# Working through a nanobody for NusB, swap by swap

The target is the bacterial transcription antitermination protein NusB, which helps RNA polymerase read through termination signals.

Target sequence: MATTQGVQNRRRSREIALQVLYSLAQGNVSYDQTFDMYVHEAPLVQAYALKLIQGVQAHQDAILAEVGAHTENWGIDRVAVVDRVILSIAVFEMKYGKPPIKTAIAANEAVELAKEFGGAESGSFVNGVLRGVGGAGD

The binder is a nanobody, a single antibody domain that usually meets its target through three loops: CDR1, CDR2 and CDR3. Residues are numbered sequentially along each chain.

Starting design: EVQLVESGGGLVQAGGSLRLSCAASGSISPLSRRRWYRQAPGKQRELVASISPLDITDYVDSVKGRFTISRDNAENTLYLQMNSLKPEDTAVYYCWDGYRTGEPYEYWGQGTQVTVSS

The predicted pose of the binder on its target:
């Protein structure tokens, strides 16, 4: 039942969620100002973006613990903010999505976000962490 | 449709500086990535510098520490500050704007010549 438009809408929603969560993490906006960042998007895009934003925030401690367990010696505090937010969205979709998405799909979508928004190393980094989070059971 | 127009190129002596600008003739998405590429005669076009929608920058090794990419979204303008120029920096420099998710697109400028004399 997934349509080409449905896939594009979800990708747009993830882009919005990344921008919003990144801006909140940097202290650049208050939560009340974040709706203005996507108010002109299609309603389905807005709805899923909001689900991602609220979902990441509601599960923040658990998500960061999971991500931190799969970073190298640096720990979560040394991970670039953009990469941390990309990972948070992906882990939310993997662990708390309805339905949860498979590791391979989450990693692919995270790599695409990293290619658009991150630095040169972001794609390989987020892919590696998410493969660890998903483990052999996916 | 968006048109990208580079300016600021020219002839400069080695060790000198130039600042390239790339003006856009339309609305550029705040979600797009912006880049500078260059092409020396007889060579393939190469990436020089990239800036993400979140202002995360990357550079080819040969220009690190000498070149700085930046942008001004209010003016729809991309910049490349080039310091400590070398003859091997001689090339046509192109600005690039691209968005790869959703409805993907890319735009290229026509290029501006940079010539660094020894």
């Amino acid at each position: 039942m997934a349509t080409t438009q449905g896939v594009q809408n979800r990708r747009r929603s993830r882009e919005i969620a990344l921008q919003v969560l990144y801006s909140l993490a940097q202290g650049n906006v208050s939560y009340d100002q974040t709706f203005d960042m996507y108010v002109h998007e299609a309603p389905l895009v807005q709805a899923y973006a909001l689900k991602l934003i609220q979902g990441v925030q509601a599960h923040q401690d658990a998500i960061l613990a999971e991500v931190g367990a799969h970073t190298e010696n640096w720990g979560i505090d040394r991970v670039a903010v953009v990469d941390r937010v990309i990972l948070s969205i992906a882990v939310f979709e993997m662990k708390y999505g309805k339905p949860p998405i498979k590791t391979a799909i989450a990693a692919n979508e995270a790599v695409e976000l990293a290619k658009e928004f991150g630095g040169a190393e972001s794609g390989s980094f987020v892919n590696g962490v998410l493969r660890g989070v998903g483990g052999a059971g996916d | 449709e968006v048109q990208l127009v580079e300016s600021g190129g020219g002839l400069v002596q080695a060790g000198g500086s130039l600042r390239l600008s790339c003006a856009a003739s339309g609305s550029i998405s705040p979600l797009s990535r912006r880049r500078w590429y260059r092409q020396a005669p007889g060579k393939q076009r190469e990436l020089v510098a990239s800036i993400s929608p979140l202002d995360i920058t990357d550079y080819v090794d040969s220009v690190k520490g000498r070149f700085t990419i930046s942008r001004d979204n209010a003016e729809n303008t991309l910049y490349l500050q080039m310091n400590s120029l070398k003859p091997e920096d001689t090339a046509v420099y192109y600005c690039w704007d691209g968005y790869r998710t959703g409805e993907p697109y890319e735009y290229w400028g026509q290029g501006t010549q940079v010539t660094v004399s020894s």

How does this design sit on NusB? The model gives no trustworthy answer: its predicted pose is not confident, so no contact can be named for any residue. The structures and binding effects described here are computed, and however plausible they look, nobody has measured them. Each variant is compared with the parent, the best design so far.

## Y99D

Y99 lies in CDR3, and its contacts in the parent are unknown. The swap replaces a large aromatic ring with a small, negatively charged side chain. Would you expect it to destabilise the complex?

Yes, the complex is predicted to be less stable, and the parent stays. D99 has no reliable pose either, so the contacts cannot say why.

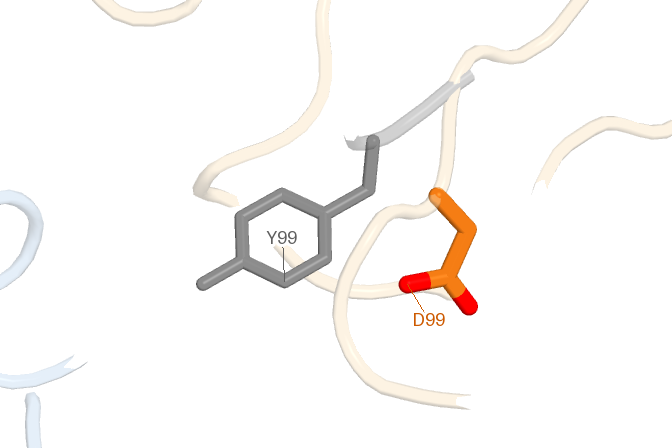
Y99D, with the old binder laid onto the new pose: old side chain gray, new one orange, and no target residue (blue) close enough to be drawn. Throughout, dashed lines are the polar contacts of just the one model drawn; the description keeps to bonds found in a majority of the models.

## L54Y + G98E

L54 is a greasy residue in CDR2; G98, in CDR3, has no side chain. One becomes a polar aromatic, the other an acid. Does the pair give NusB a stronger partner than the parent?

No, a weaker one is predicted, and the parent is kept. Neither new residue can be placed with confidence, and the two effects cannot be separated.

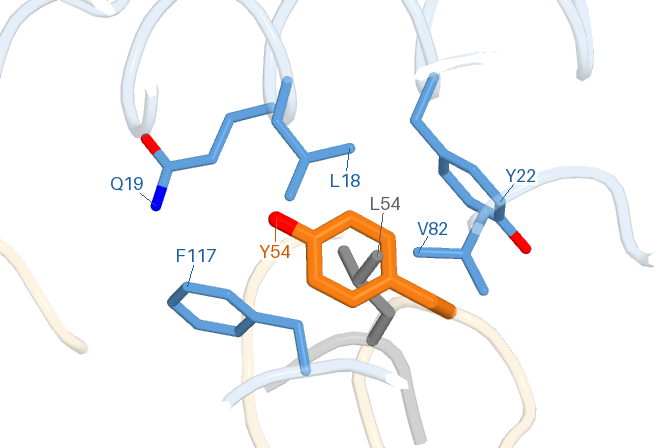
L54Y beside target residues L18, Q19, Y22, V82 and F117.

## L54F + G98L

Now both positions receive greasy side chains: an aromatic at 54 and a branched chain at 98. A colleague thinks this variant binds more poorly than the parent. Is that so?

Your colleague is right, as far as the prediction goes, and the parent stands. The interface is still unresolved. Keeping position 54 greasy is not enough to rescue this pair, but which swap does the harm is unknown.

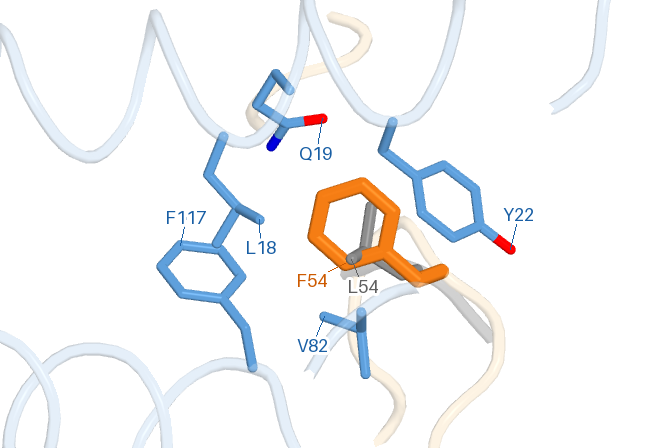
L54F beside target residues L18, Q19, Y22, V82 and F117.

## L54A + T101M

L54A trims the CDR2 side chain to a stub, while T101M puts a longer, greasy chain in CDR3 where a small polar one stood. Does this improve affinity for NusB?

No, the expected affinity drops, and the design is not carried forward. A54 offers less surface than leucine and M101 gives up a hydroxyl. Either loss could matter, but without a dependable pose neither can be blamed.

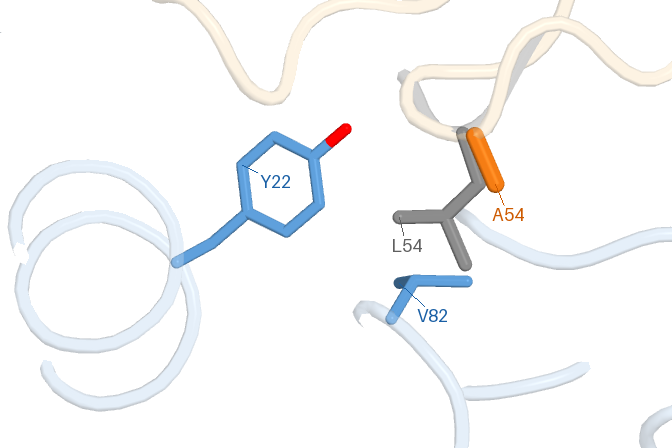
L54A, with the old binder laid onto the new pose, beside target residues Y22 and V82.

## P53I

P53 sits in CDR2, next to L54. Isoleucine is also greasy, but it lacks proline's ring. Should this single swap destabilise the complex?

Yes, a less stable complex is predicted, so P53 remains. The position is tested alone, which makes the verdict cleaner, but there are no reliable contacts to explain it.

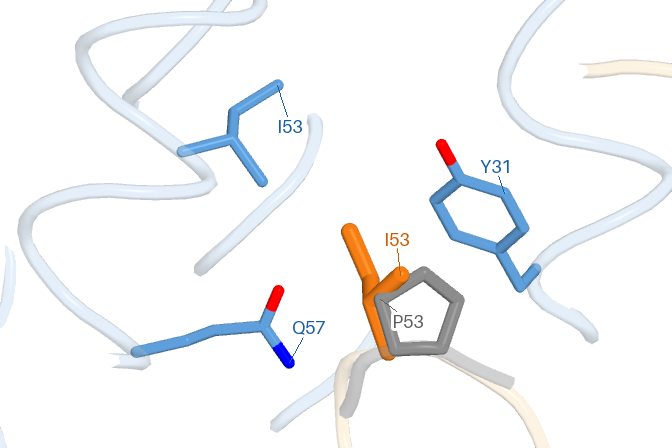
P53I, with the old binder laid onto the new pose, beside the target's own Y31, I53 and Q57.

## R33K + G102A

R33, in CDR1, keeps its positive charge as lysine but loses arginine's larger polar head. G102, in CDR3, gains a methyl group. Is the result a stronger partner for NusB?

No, the model expects a weaker one, and both swaps are dropped. The changes look mild on paper. With the docking still uncertain, the contacts do not show which one costs more.

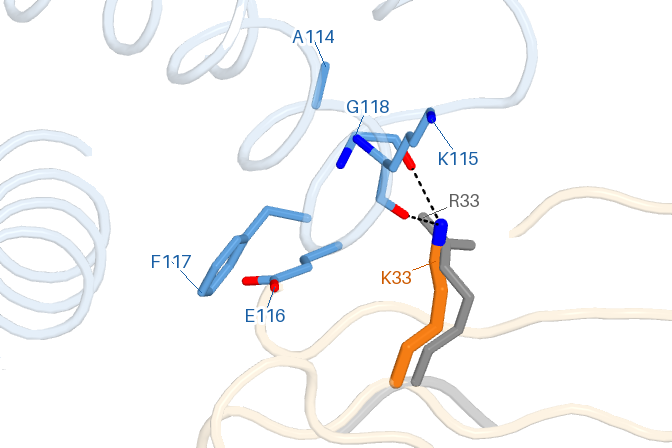
R33K beside target residues A114, K115, E116, F117 and G118.

## D58Y + R100K

D58 is an acid in CDR2, and tyrosine makes it bulky, aromatic and neutral. R100, in CDR3, stays positive as lysine. Is it true that this variant binds more poorly than the parent?

It is, by prediction, and the parent survives. Charge is lost at 58 and kept at 100, but no confident interface exists in which to weigh the two.

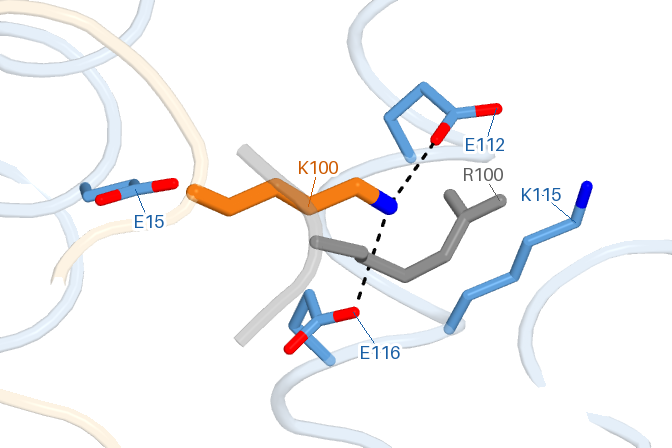
R100K beside target residues E15, E112, K115 and E116.

## I56L + R100N

I56L, in CDR2, exchanges one greasy side chain for another of equal size but different branching. R100N removes a positive charge from CDR3. Does affinity improve?

No, it is predicted to fall, and neither swap is kept. The pose is again unsettled, so the cause stays open.

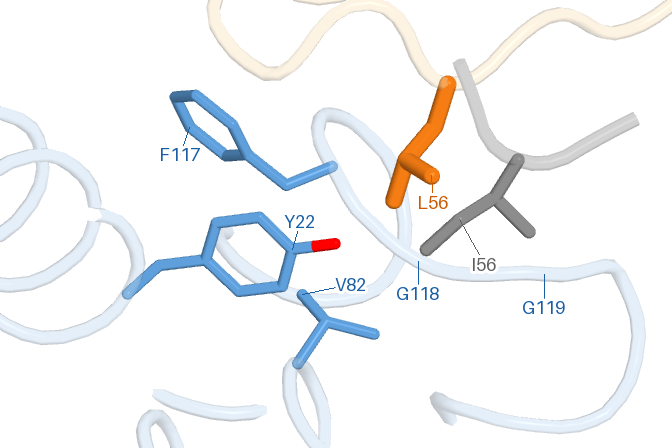
I56L beside target residues Y22, V82, F117, G118 and G119.

## R33Y + L54P

Here CDR1 trades a charged arginine for an aromatic tyrosine, and CDR2 trades a flexible leucine for a compact proline. Would you expect a less stable complex?

Yes, stability is predicted to fall, and the parent is unchanged. Neither residue can be placed reliably before or after, so the loss belongs to the pair.

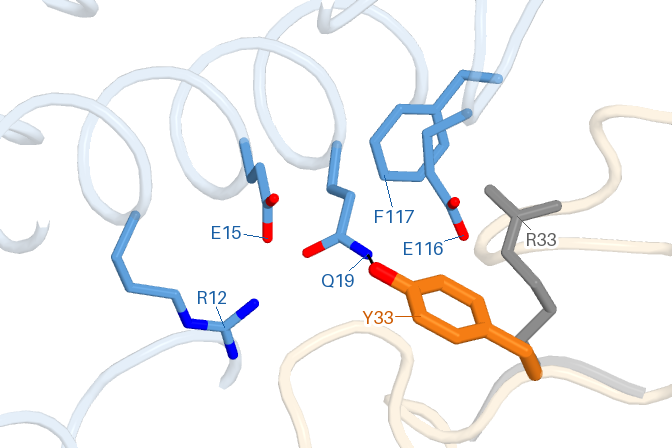
R33Y, with the old binder laid onto the new pose, beside target residues R12, E15, Q19, E116 and F117.

## L31I

L31 is in CDR1, with no known contacts in the parent. Isoleucine has the same atoms, but branches closer to the backbone. Could so small a swap give NusB a stronger partner?

Yes, a stronger one is predicted, and I31 is carried forward. The pose is now readable: I31 rests against the target's R12 and F117. A greasy side chain suits the aromatic F117, but leucine is greasy too, so the contacts do not explain why isoleucine does better.

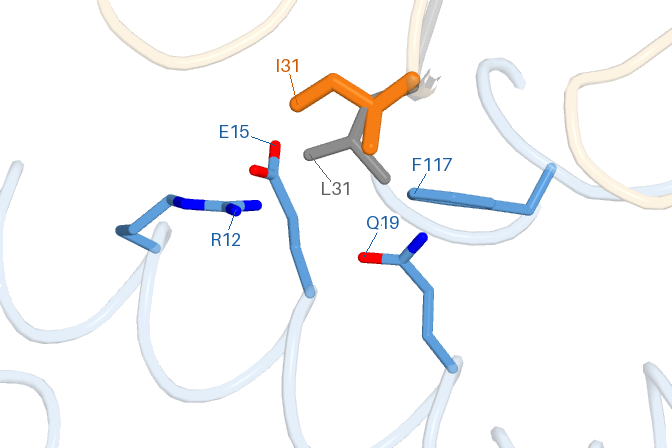
L31I beside target residues R12, E15, Q19 and F117.

## I31F + R33S

In the new parent, I31 touches R12 and F117, while the R33 side chain hydrogen-bonds to the backbone of K115, E116 and G118. The variant puts a larger aromatic at 31 and a short hydroxyl at 33. Does it bind more poorly?

Yes, and by a large margin in the prediction, so I31 and R33 stay. The confident pose disappears. Serine is probably too short to replace arginine's reach, but phenylalanine changed at the same time, so the blame is shared.

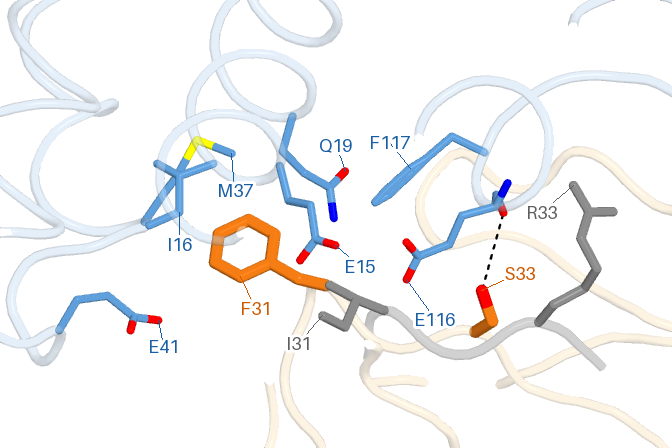
I31F and R33S beside target residues E15, I16, Q19, M37, E41, E116 and F117.

## P53I, on the I31 parent

The swap returns, this time with a visible interface: P53 lies against the target's F117. Does isoleucine improve affinity here?

No, predicted affinity drops sharply, and proline is kept. The variant has no dependable pose. Since isoleucine is also greasy, loss of greasiness cannot be the reason, and the contacts offer no other.

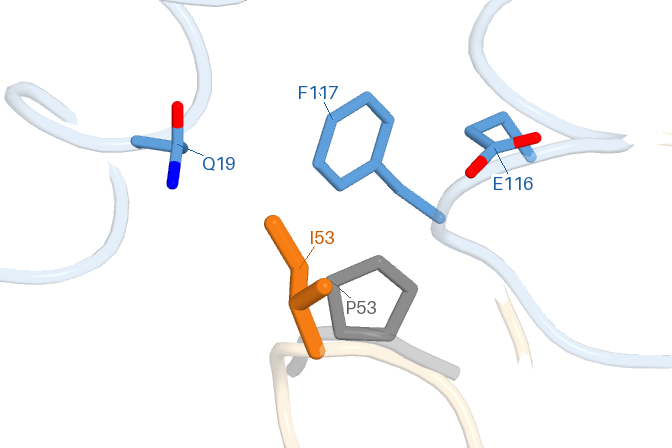
P53I, laid onto the earlier design's pose, beside target residues Q19, E116 and F117.

## Y99R + G102T

In the parent, Y99 hydrogen-bonds to E15 and leans on E15 and E116, while G102 only grazes Q8. The variant brings a positive charge to 99 and a small hydroxyl to 102. Is the complex destabilised?

No, it is predicted to be more stable, and both swaps are carried forward. R99 forms a salt bridge with E15. T102 hydrogen-bonds to E15 and lies against R11, R12 and E15. Positive charge near an acid is a likely benefit, though the pair was never split to test each part.

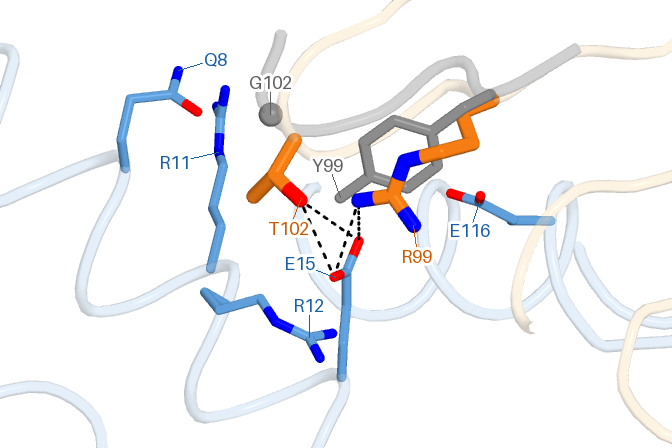
Y99R and G102T beside target residues Q8, R11, R12, E15 and E116.

## R100E

R100 has a mixed position in the parent. It forms a salt bridge with E112 and lies along K115 and E116, but its positive charge is close to that of K115. Its backbone also hydrogen-bonds to E116. Does reversing the charge make a stronger partner?

Yes, the model predicts a stronger one, and E100 joins the parent. The salt bridge goes and the backbone hydrogen bond stays. Nearby, T101 now touches K115 but loses its hydrogen bond to E15, and T102 no longer lies against R12 and E15. Relief from the like charge of K115 is a plausible reason.

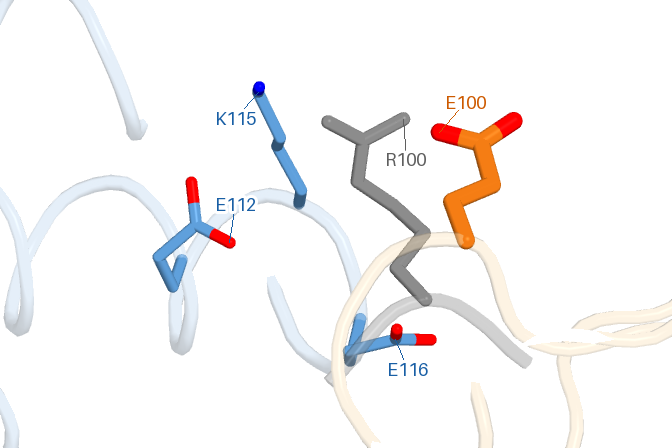
R100E beside target residues E112, K115 and E116.

## D58L

The D58 side chain hydrogen-bonds to the backbone of A120 and rests on G119 and A120. Leucine is similar in size but cannot make that bond. Does this variant bind more poorly than the parent?

Yes, far more poorly by prediction, so D58 is retained. L58 still covers G119 and A120, and I31 and L54 even gain contacts with R12 and Q19. The lost hydrogen bond is the likeliest cause.

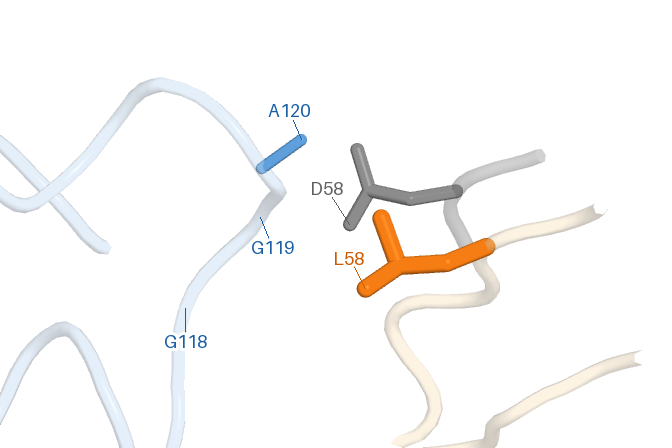
D58L beside target residues G118, G119 and A120.

## The best design

The overall best is the last parent, carrying L31I, Y99R, G102T and R100E. It is predicted to bind far more strongly than the starting design, through a confident interface.

Final design: EVQLVESGGGLVQAGGSLRLSCAASGSISPISRRRWYRQAPGKQRELVASISPLDITDYVDSVKGRFTISRDNAENTLYLQMNSLKPEDTAVYYCWDGRETTEPYEYWGQGTQVTVSS

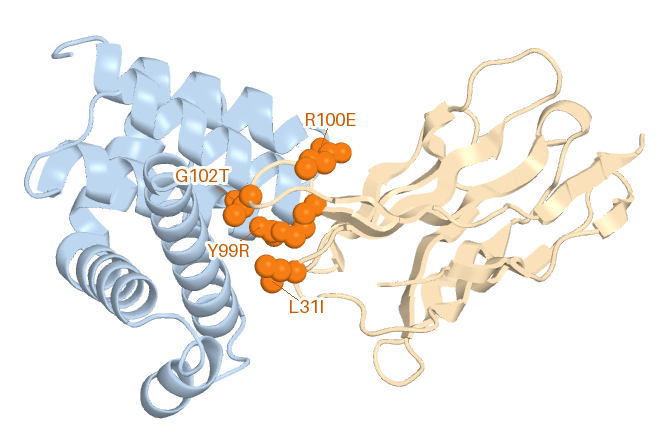
The whole final complex, target pale blue and binder pale orange, with the side chains that differ from the start as orange spheres.

## What NusB wants from a binder

The predictions favor a greasy patch around the target's F117, framed by polar contacts. I31, P53 and L54 all touch F117, L54 also reaches Y22, and I56 covers V82 and G118. At 31, isoleucine is favored over leucine. At 53, keep proline: isoleucine fails on both parents. Every replacement tried at 54 and 56 does worse, but always alongside another swap, so those lessons are softer.

The target's exposed backbone wants polar side chains. R33 serves K115, E116 and G118, S52 serves F117, and D58 serves A120. Leucine at 58 is clearly disfavored; lysine, tyrosine and serine at 33 also lose, though never tested alone.

In CDR3, E15 favors a positive charge at 99 and a small hydroxyl at 102, a benefit shown only for the pair. An acid at 99 is best avoided: Y99D does worse, and it would bring like charge towards E15. T101 contacts E112, K115 and E116 and is worth keeping. At 100, beside K115, glutamate is favored over arginine in the settled pose.